# Interface edits in a minibinder designed against Tannerella lysozyme

The starting design is a 66-residue minibinder with two helices, set against a largely helical surface of a lysozyme from Tannerella. All structures and binding effects described here are computed, not measured.

Target sequence: MKTKIGRSLLALLVCVQALAASNTQAQRGADRLFSLPRFERAVACIKHYEGLHGPKNHPYVGYGHRLLPGERLSCAMTKRQADSLLRADLKKRLVTFRRFGRDSLLLAVLSYNVGEYRLLGYGKQPKSRLVQKLESGDRDIRDEYTSFCRYRGKELKVMRLRRRVELALLYEK

Starting binder sequence: EEEEELSEEEKEEIFARFTIAELNLFIQIEEAEDSPDVSEEELEALKRAYRAVQAEKRAFYRRYFQ

Computed backbone of the complex, before any changes:
Amino acid sequence: MKTKIGRSLLALLVCVQALAASNTQAQRGADRLFSLPRFERAVACIKHYEGLHGPKNHPYVGYGHRLLPGERLSCAMTKRQADSLLRADLKKRLVTFRRFGRDSLLLAVLSYNVGEYRLLGYGKQPKSRLVQKLESGDRDIRDEYTSFCRYRGKELKVMRLRRRVELALLYEK
Amino acid sequence: EEEEELSEEEKEEIFARFTIAELNLFIQIEEAEDSPDVSEEELEALKRAYRAVQAEKRAFYRRYFQ
Repeated sequence: MKTKIGRSLLALLVCVQALAASNTQAQRGADRLFSLPRFERAVACIKHYEGLHGPKNHPYVGYGHRLLPGERLSCAMTKRQADSLLRADLKKRLVTFRRFGRDSLLLAVLSYNVGEYRLLGYGKQPKSRLVQKLESGDRDIRDEYTSFCRYRGKELKVMRLRRRVELALLYEK
Repeated sequence: EEEEELSEEEKEEIFARFTIAELNLFIQIEEAEDSPDVSEEELEALKRAYRAVQAEKRAFYRRYFQ
């Protein structure tokens, strides 16, 4: 089912961009997000989608960190503590994926959400088509990346939309 | 002149742009909260813009993805 707003599409996009850009002094960097290093964009992106977890989110703390046995991390950690934890977690994942060069950050961010075994394979979990494609040197990965949008066997539009945002922010040509 | 229908691809692109605008305001708010040079009025203006983008994004989702 398609909805017709053809020429209004441009007007809507302009309105969204103008609304974002018409803000105060902080707006002088209207492309502030894209002026940041990609690592910083990744941090912001994860914070947006995970949110700051509270006591009811056990076993998750901070911005979606799953507690490991023996960790001494508070479910009531501050934003600054949660930021540090997220950055540490993401750096570990960058190491895991560093052989993918300029694609390493995108894969690190994806793995934060879906787990590294769904990408790399392990045991009965096969290596993903995304990783196979990248290993072959083919970096035209939009379809493979956005295919990570299923929950309990069902495709979820909100997850597919998340993948599109991650690509827009983090994919290096 | 014929009007073009929005494909699923185009709807998803628009929604992604809303999210990027939202993120852009999110980081500006974080920077402003840590800055002594940003007045409370300026911070509140950023927060109002953030809430406005969120509202438009949610309205777009309801209209085109339900």

Helix 1 supplies most of the interface. Near its beginning, binder E8, E9, E12 and E13 form salt bridges with a basic patch made of target R142, K157, R160 and R164. Further along, binder I20, L23 and I27 meet a mostly hydrophobic surface around target L33, F34, L36 and A44, while binder N24 hydrogen-bonds to the neighbouring target backbone. Binder E30 and E31 pair with target K47 and R32, respectively. From helix 2, binder Y61 rests on target V158 and L161, and binder F65 on target K157.

Each step edits the template, meaning the best design so far.

## 1. E3Y and I14V

Under E3Y and I14V, predicted affinity holds steady. In the binder's N-terminal loop, E3 only grazes target K4, I5 and G6, whereas Y3 lies against target R7. In helix 1, V14 finds target L12, where I14 had no lasting partner. The pose also shifts, and binder N24 loses its hydrogen bonds to the backbone of target A30 and R32. Gains and losses may cancel, and neither edit is kept.

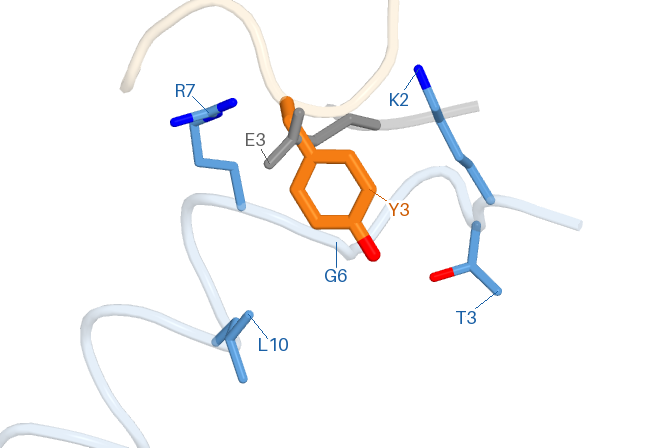
E3Y near target G6, R7 and L10, with the old binder laid onto the new pose, the old side chain in gray, the new in orange and target residues in blue. Each close-up shows one of several predicted models, with close polar atoms joined by dashes; the description keeps to bonds found in a majority of the models.

## 2. E13Y and A49K

The E13Y and A49K variant is expected to keep the template's affinity. Tyrosine gives up the salt bridge from binder E13 to target R164. In helix 2, A49 only brushes target N23, while the longer K49 reaches target Q25. A salt bridge also appears between binder D34 and target R80. The lost bridge is perhaps dispensable or compensated, and the template stands.

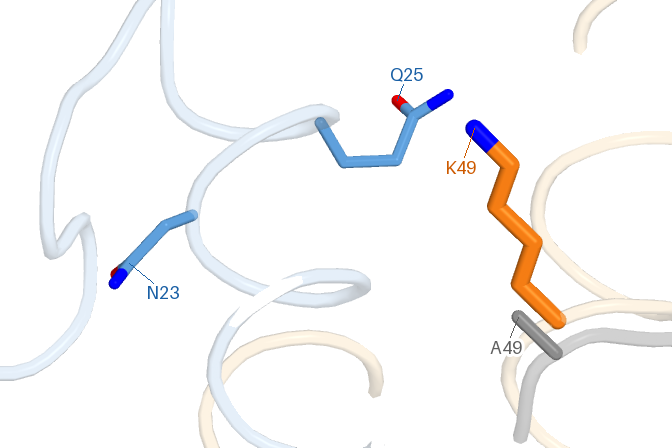
A49K with target N23 and Q25.

## 3. N24D and F26Y

By the model's reckoning, the N24D and F26Y variant is as good a binder as the template. Aspartate, similar in shape to asparagine, retains the hydrogen bonds to the backbone of target A30, R32 and L33. In a shifted pose, target K47 loses both its contact with the ring at binder position 26 and its salt bridge with binder E30. The edits are set aside.

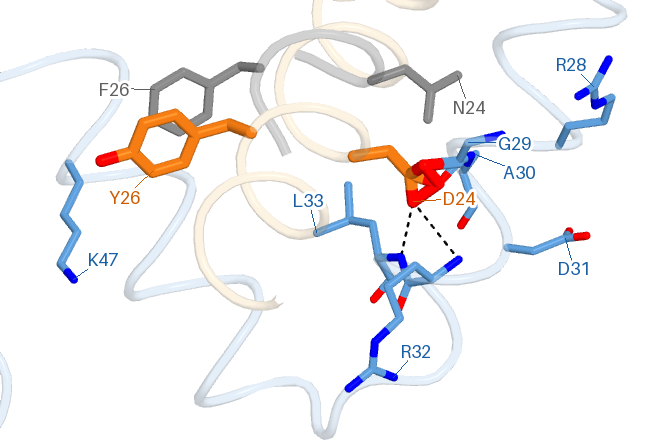
N24D and F26Y with target A30, R32, L33 and K47.

## 4. E5Q

When E5Q is introduced into the template, modelled binding is unchanged. The edit removes a negative charge from the binder's N-terminal loop. Neither side chain holds a stable target contact in this comparison, which probably explains the result. E5 stays.

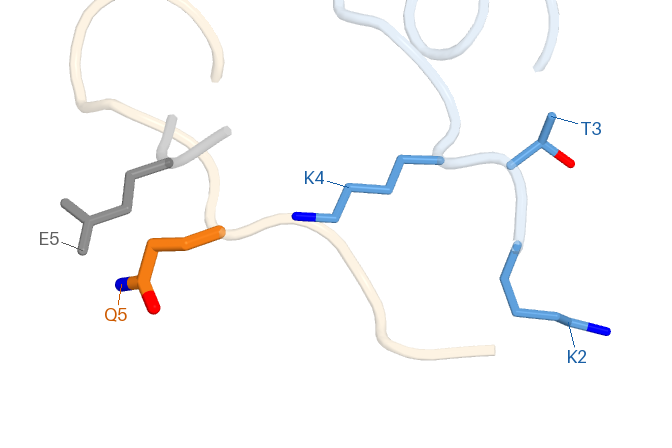
E5Q with target K2, T3 and K4.

## 5. A16L and F26L

With A16L and F26L installed, the design is predicted to be an equivalent binder. In helix 1, A16 hardly reaches target V165, while the larger leucine sits against target V165 and A168. Binder position 26 exchanges target K47 for H48. The added hydrophobic contact brings no net benefit in this pairing, and neither edit is adopted.

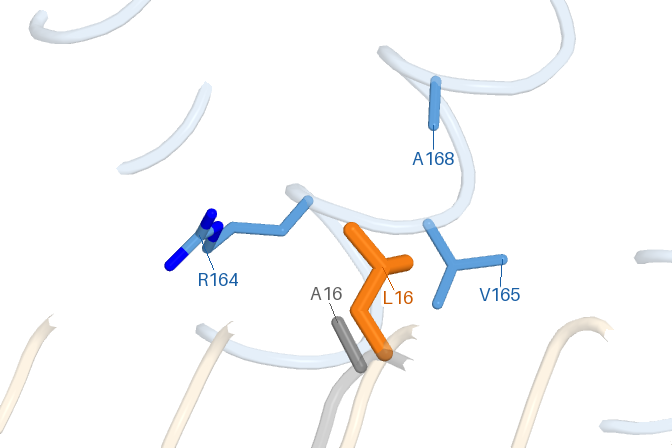
A16L with target R164, V165 and A168.

## 6. I20A and L25H

According to the prediction, the I20A and L25H variant binds worse than the template. Binder I20 rests on target F34, but alanine loses that contact and only skims target G29 and L33. Binder L25 is marginally in touch with target N23, and H25 has no regular partner.

The pose shifts, and binder N24 loses the same hydrogen bonds as in step 1, where there is no net penalty. Lost hydrophobic packing at position 20 is therefore a plausible cause, although neither edit is tested alone. Both are discarded.

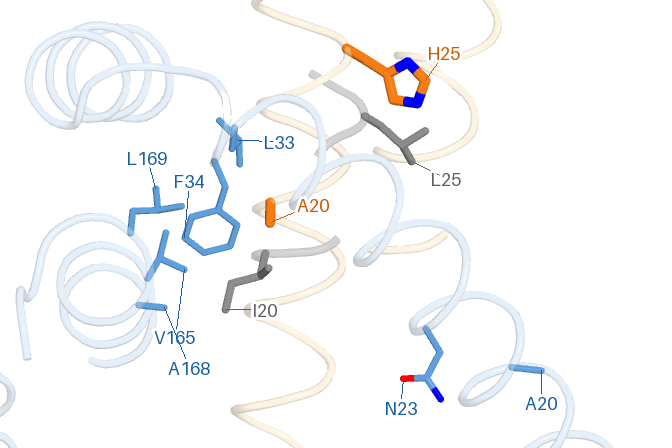
I20A and L25H with target N23, L33, F34 and L169.

## 7. I27T and Y64T

Under I27T and Y64T, computed affinity stays level. Binder I27 fits against target R32, L33 and L36, which the smaller, more polar threonine scarcely reaches. Position 64 in helix 2 has no consistent target contact in either form. New contacts from binder I14 to target L12 and from binder E56 to target L19 may offset the looser fit. The template is retained.

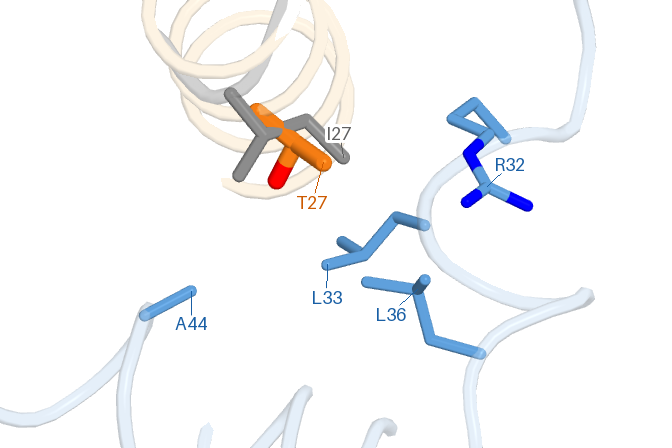
I27T with target R32, L33, L36 and A44.

## 8. F15Y

The F15Y variant is predicted to match the template's affinity. At this helix 1 position, both rings lie on target L161. The added hydroxyl gains no partner and appears simply to be tolerated, so F15 remains.

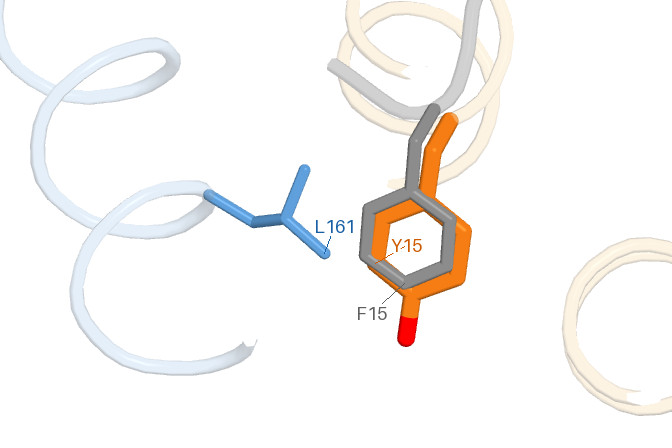
F15Y with target L161.

## 9. F15M

By the model's reckoning, the F15M variant binds as well as the template. Flexible methionine covers target L161 in place of phenylalanine. Together with step 8, this suggests that a sizeable, mostly nonpolar side chain suffices here, aromatic or not. The edit is not kept.

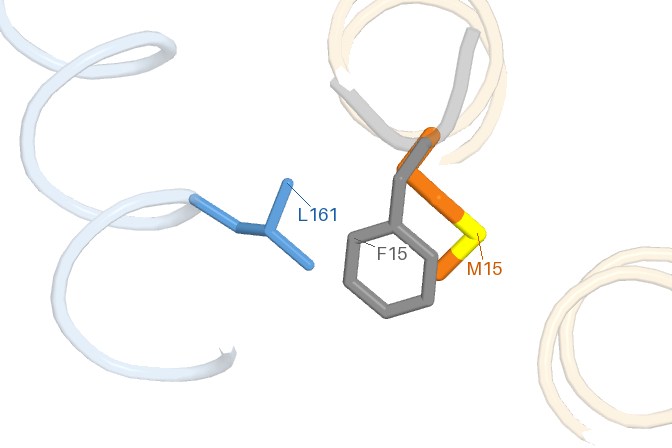
F15M with target L161.

## 10. E3Y

When E3Y is introduced alone, predicted binding holds steady. The loop residue goes from glancing contact with target K4, I5 and G6 to lying against target S8. Binder I14 also meets target L12, so that contact does not require the valine of step 1. The tyrosine's different partners in the two steps suggest that it has no well-defined site. E3 stays.

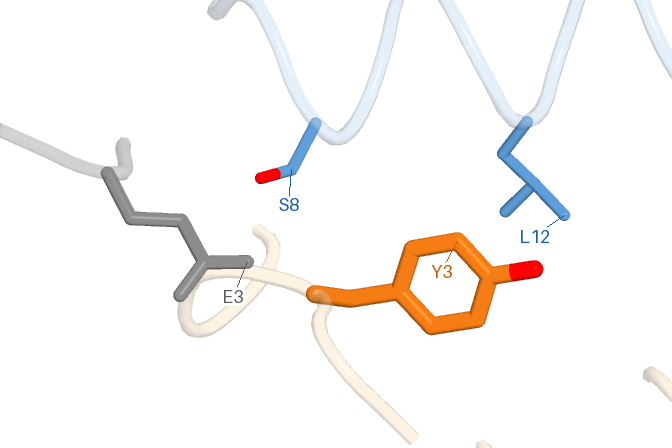
E3Y with target S8 and L12, the old binder laid onto the new pose.

## 11. E3V and E13S

With E3V and E13S installed, the binder is expected to equal the template. V3 makes no persistent target contact, and the short, neutral S13 cannot keep the salt bridge to target R164. As in step 2, losing this bridge carries no net cost, possibly because binder E9 and E12 still engage the same arginine. Neither edit goes forward.

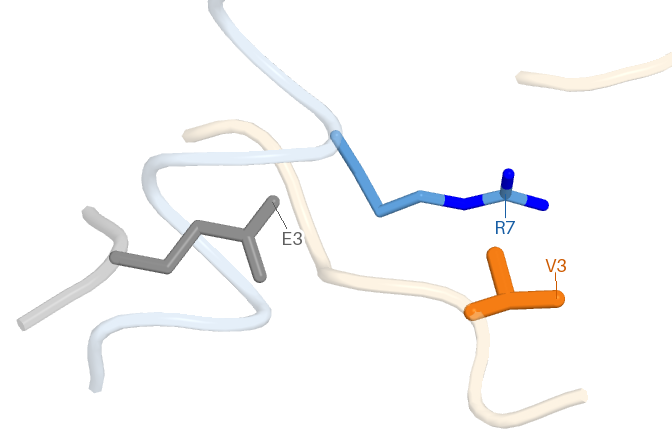
E3V with target R7, the old binder laid onto the new pose.

## 12. F18Y

According to the prediction, the F18Y variant binds no differently from the template. In helix 1, F18 lacks a steady partner, while Y18 leans on target A18. Elsewhere, binder L23 loses contact with target L33, so one contact may balance the other. The template is unchanged.

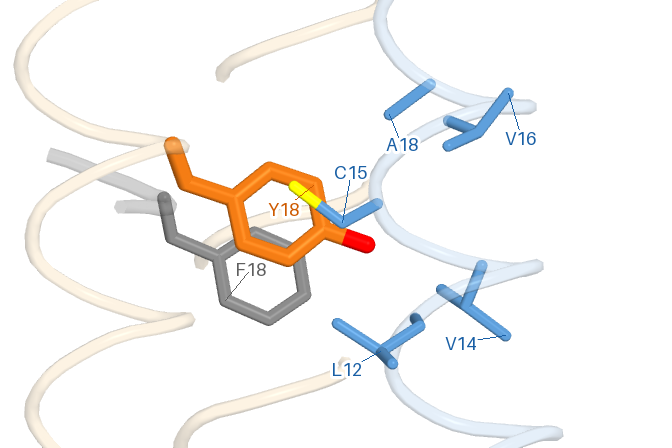
F18Y with target V14, C15 and A18.

## 13. E12Y and I27M

Under E12Y and I27M, predicted affinity goes down. Binder E12 forms salt bridges with target R160 and R164; tyrosine still lies against both but cannot complement their charge. M27 keeps target L33 and L36 and trades target R32 for A44. Salt bridges from binder E8 to target K157 and from binder E30 to target K47 also disappear.

Weaker charge pairing at the basic patch is a likely explanation, though a contribution from I27M cannot be excluded. Both edits are dropped.

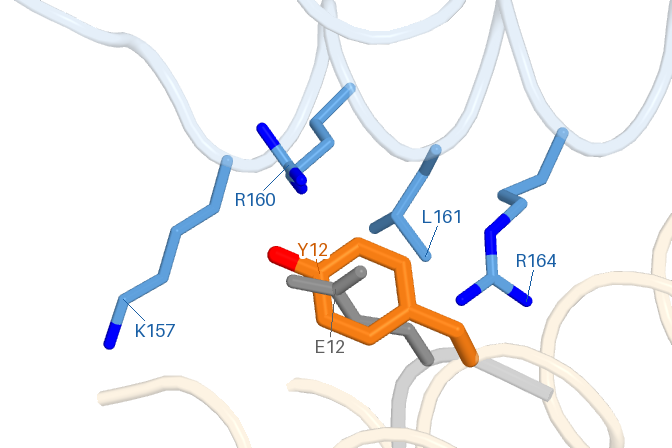
E12Y with target K157, R160, L161 and R164.

## 14. L23I

The L23I variant is predicted to gain affinity for the target. Isoleucine touches the same target residues as leucine, namely L33, A44 and H48, while nearby binder I20 gains contact with target L169. Moving the side chain's branch closer to the backbone may let the middle of helix 1 settle more snugly on this hydrophobic surface. The variant becomes the template.

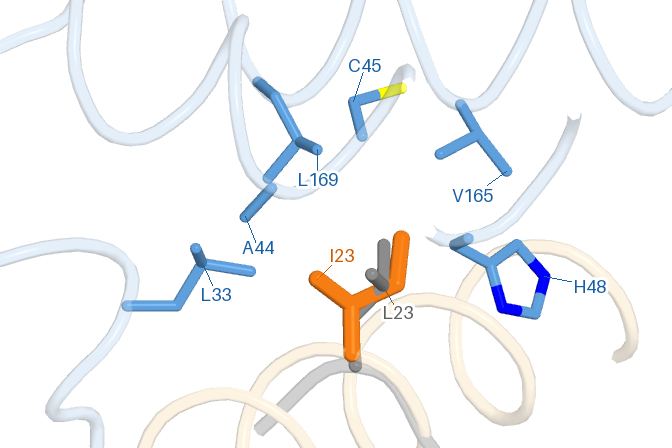
L23I with target L33, A44, H48 and L169.

## 15. R63F

By the model's reckoning, the R63F variant is on a par with the new template. In helix 2, R63 sits close to another positive charge, target R7. Phenylalanine removes that pairing and rests on target R7 and A11. The contacts look favorable and do not explain the lack of gain. R63 is retained.

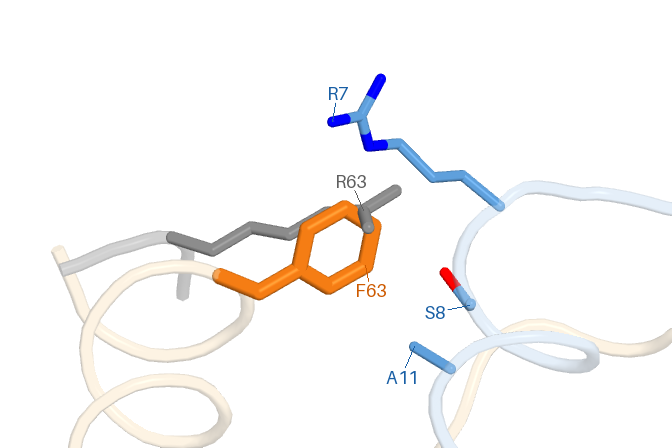
R63F with target R7, S8 and A11.

## 16. A16V and Q28K

When A16V and Q28K are introduced into the template, modelled binding improves. Where A16 only grazes target V165, valine presses against target R164 and V165. Further along helix 1, Q28 touches target A26 and R32, and K28 keeps only the latter. Binder I27 exchanges target R32 for A44, and binder Y61 adds target K157.

Valine may fill space that alanine leaves open, but leucine also adds contact in step 5 without a gain, in a different sequence context. Bulk alone is thus an incomplete explanation, and neither edit can be credited separately. Both enter the template.

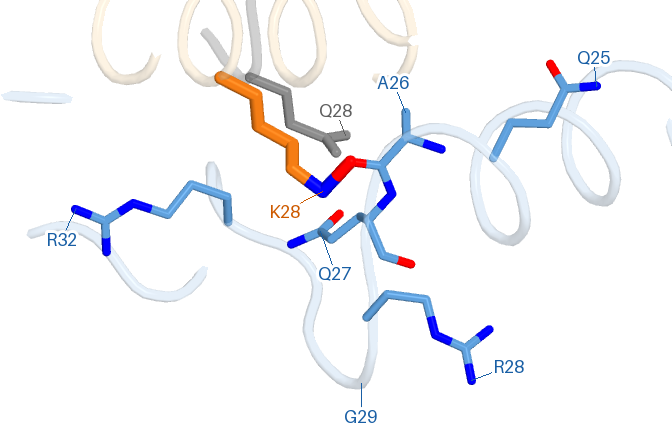
Q28K with target A26, R28 and R32.

## 17. R63H

With R63H installed, the design is computed to be an equivalent binder. Histidine, mostly neutral, lies against target R7 in place of the like-charged arginine. Meanwhile, binder K28 gains a salt bridge with target D31 but approaches the positive target R28. As in step 15, relieving the apparent repulsion at position 63 seems to matter little. The edit is not adopted.

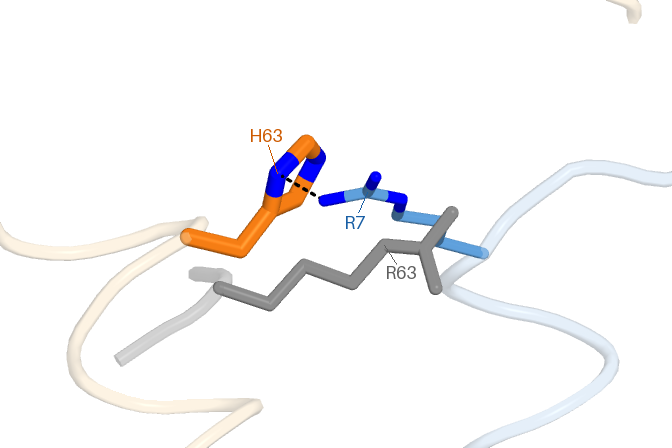
R63H with target R7.

## 18. E4D

According to the prediction, the E4D variant binds about as well as the template. The edit shortens a side chain in the binder's N-terminal loop while preserving its charge. Neither residue engages the target steadily, consistent with the neutral result. E4 remains.

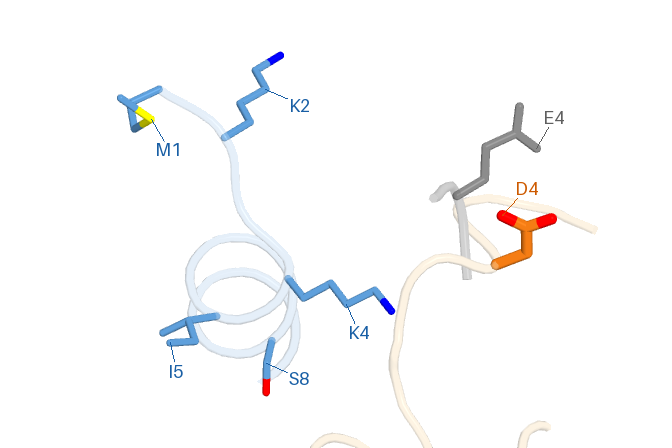
E4D with target K2, K4 and I5.

## The final design

The best design carries A16V, L23I and Q28K. It is predicted to bind better than the starting design, and its interface is modelled with confidence.

Final binder sequence: EEEEELSEEEKEEIFVRFTIAEINLFIKIEEAEDSPDVSEEELEALKRAYRAVQAEKRAFYRRYFQ

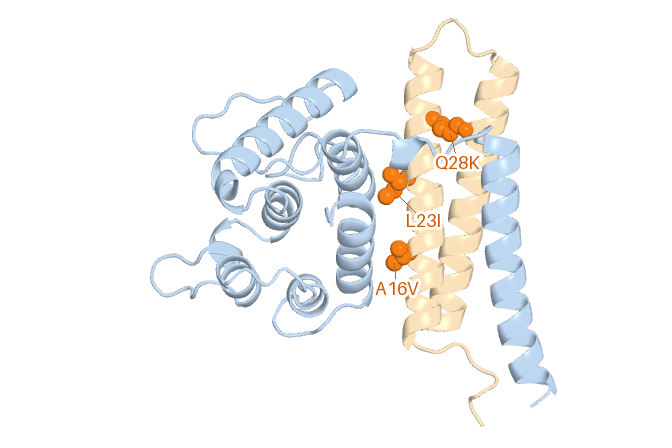
The final complex, with the target in pale blue, the binder in pale orange and the side chains changed by A16V, L23I and Q28K as orange spheres.

## What this target wants from a binder

The predictions favor a helix with an acidic beginning and a closely fitted hydrophobic middle. Glutamates at binder positions 8, 9 and 12 complement target R142, K157, R160 and R164, while binder E13 appears replaceable. Binder I20 covers target F34 and L169, and isoleucine is preferred to leucine at position 23, against target L33, A44 and H48. Binder V16, beside target V165, is favored in combination with K28.

Around this core, binder position 15 accepts phenylalanine, tyrosine or methionine against target L161, and position 24 reaches the target backbone as asparagine or aspartate. Binder I27 extends the hydrophobic face, and the aromatic Y61 and F65 add contact from helix 2. The edits tried in the N-terminal loop and at position 63 offer no predicted gain.

The changes to avoid appear to be shrinking binder I20 and removing the charge of binder E12, although each inference rests on a paired edit.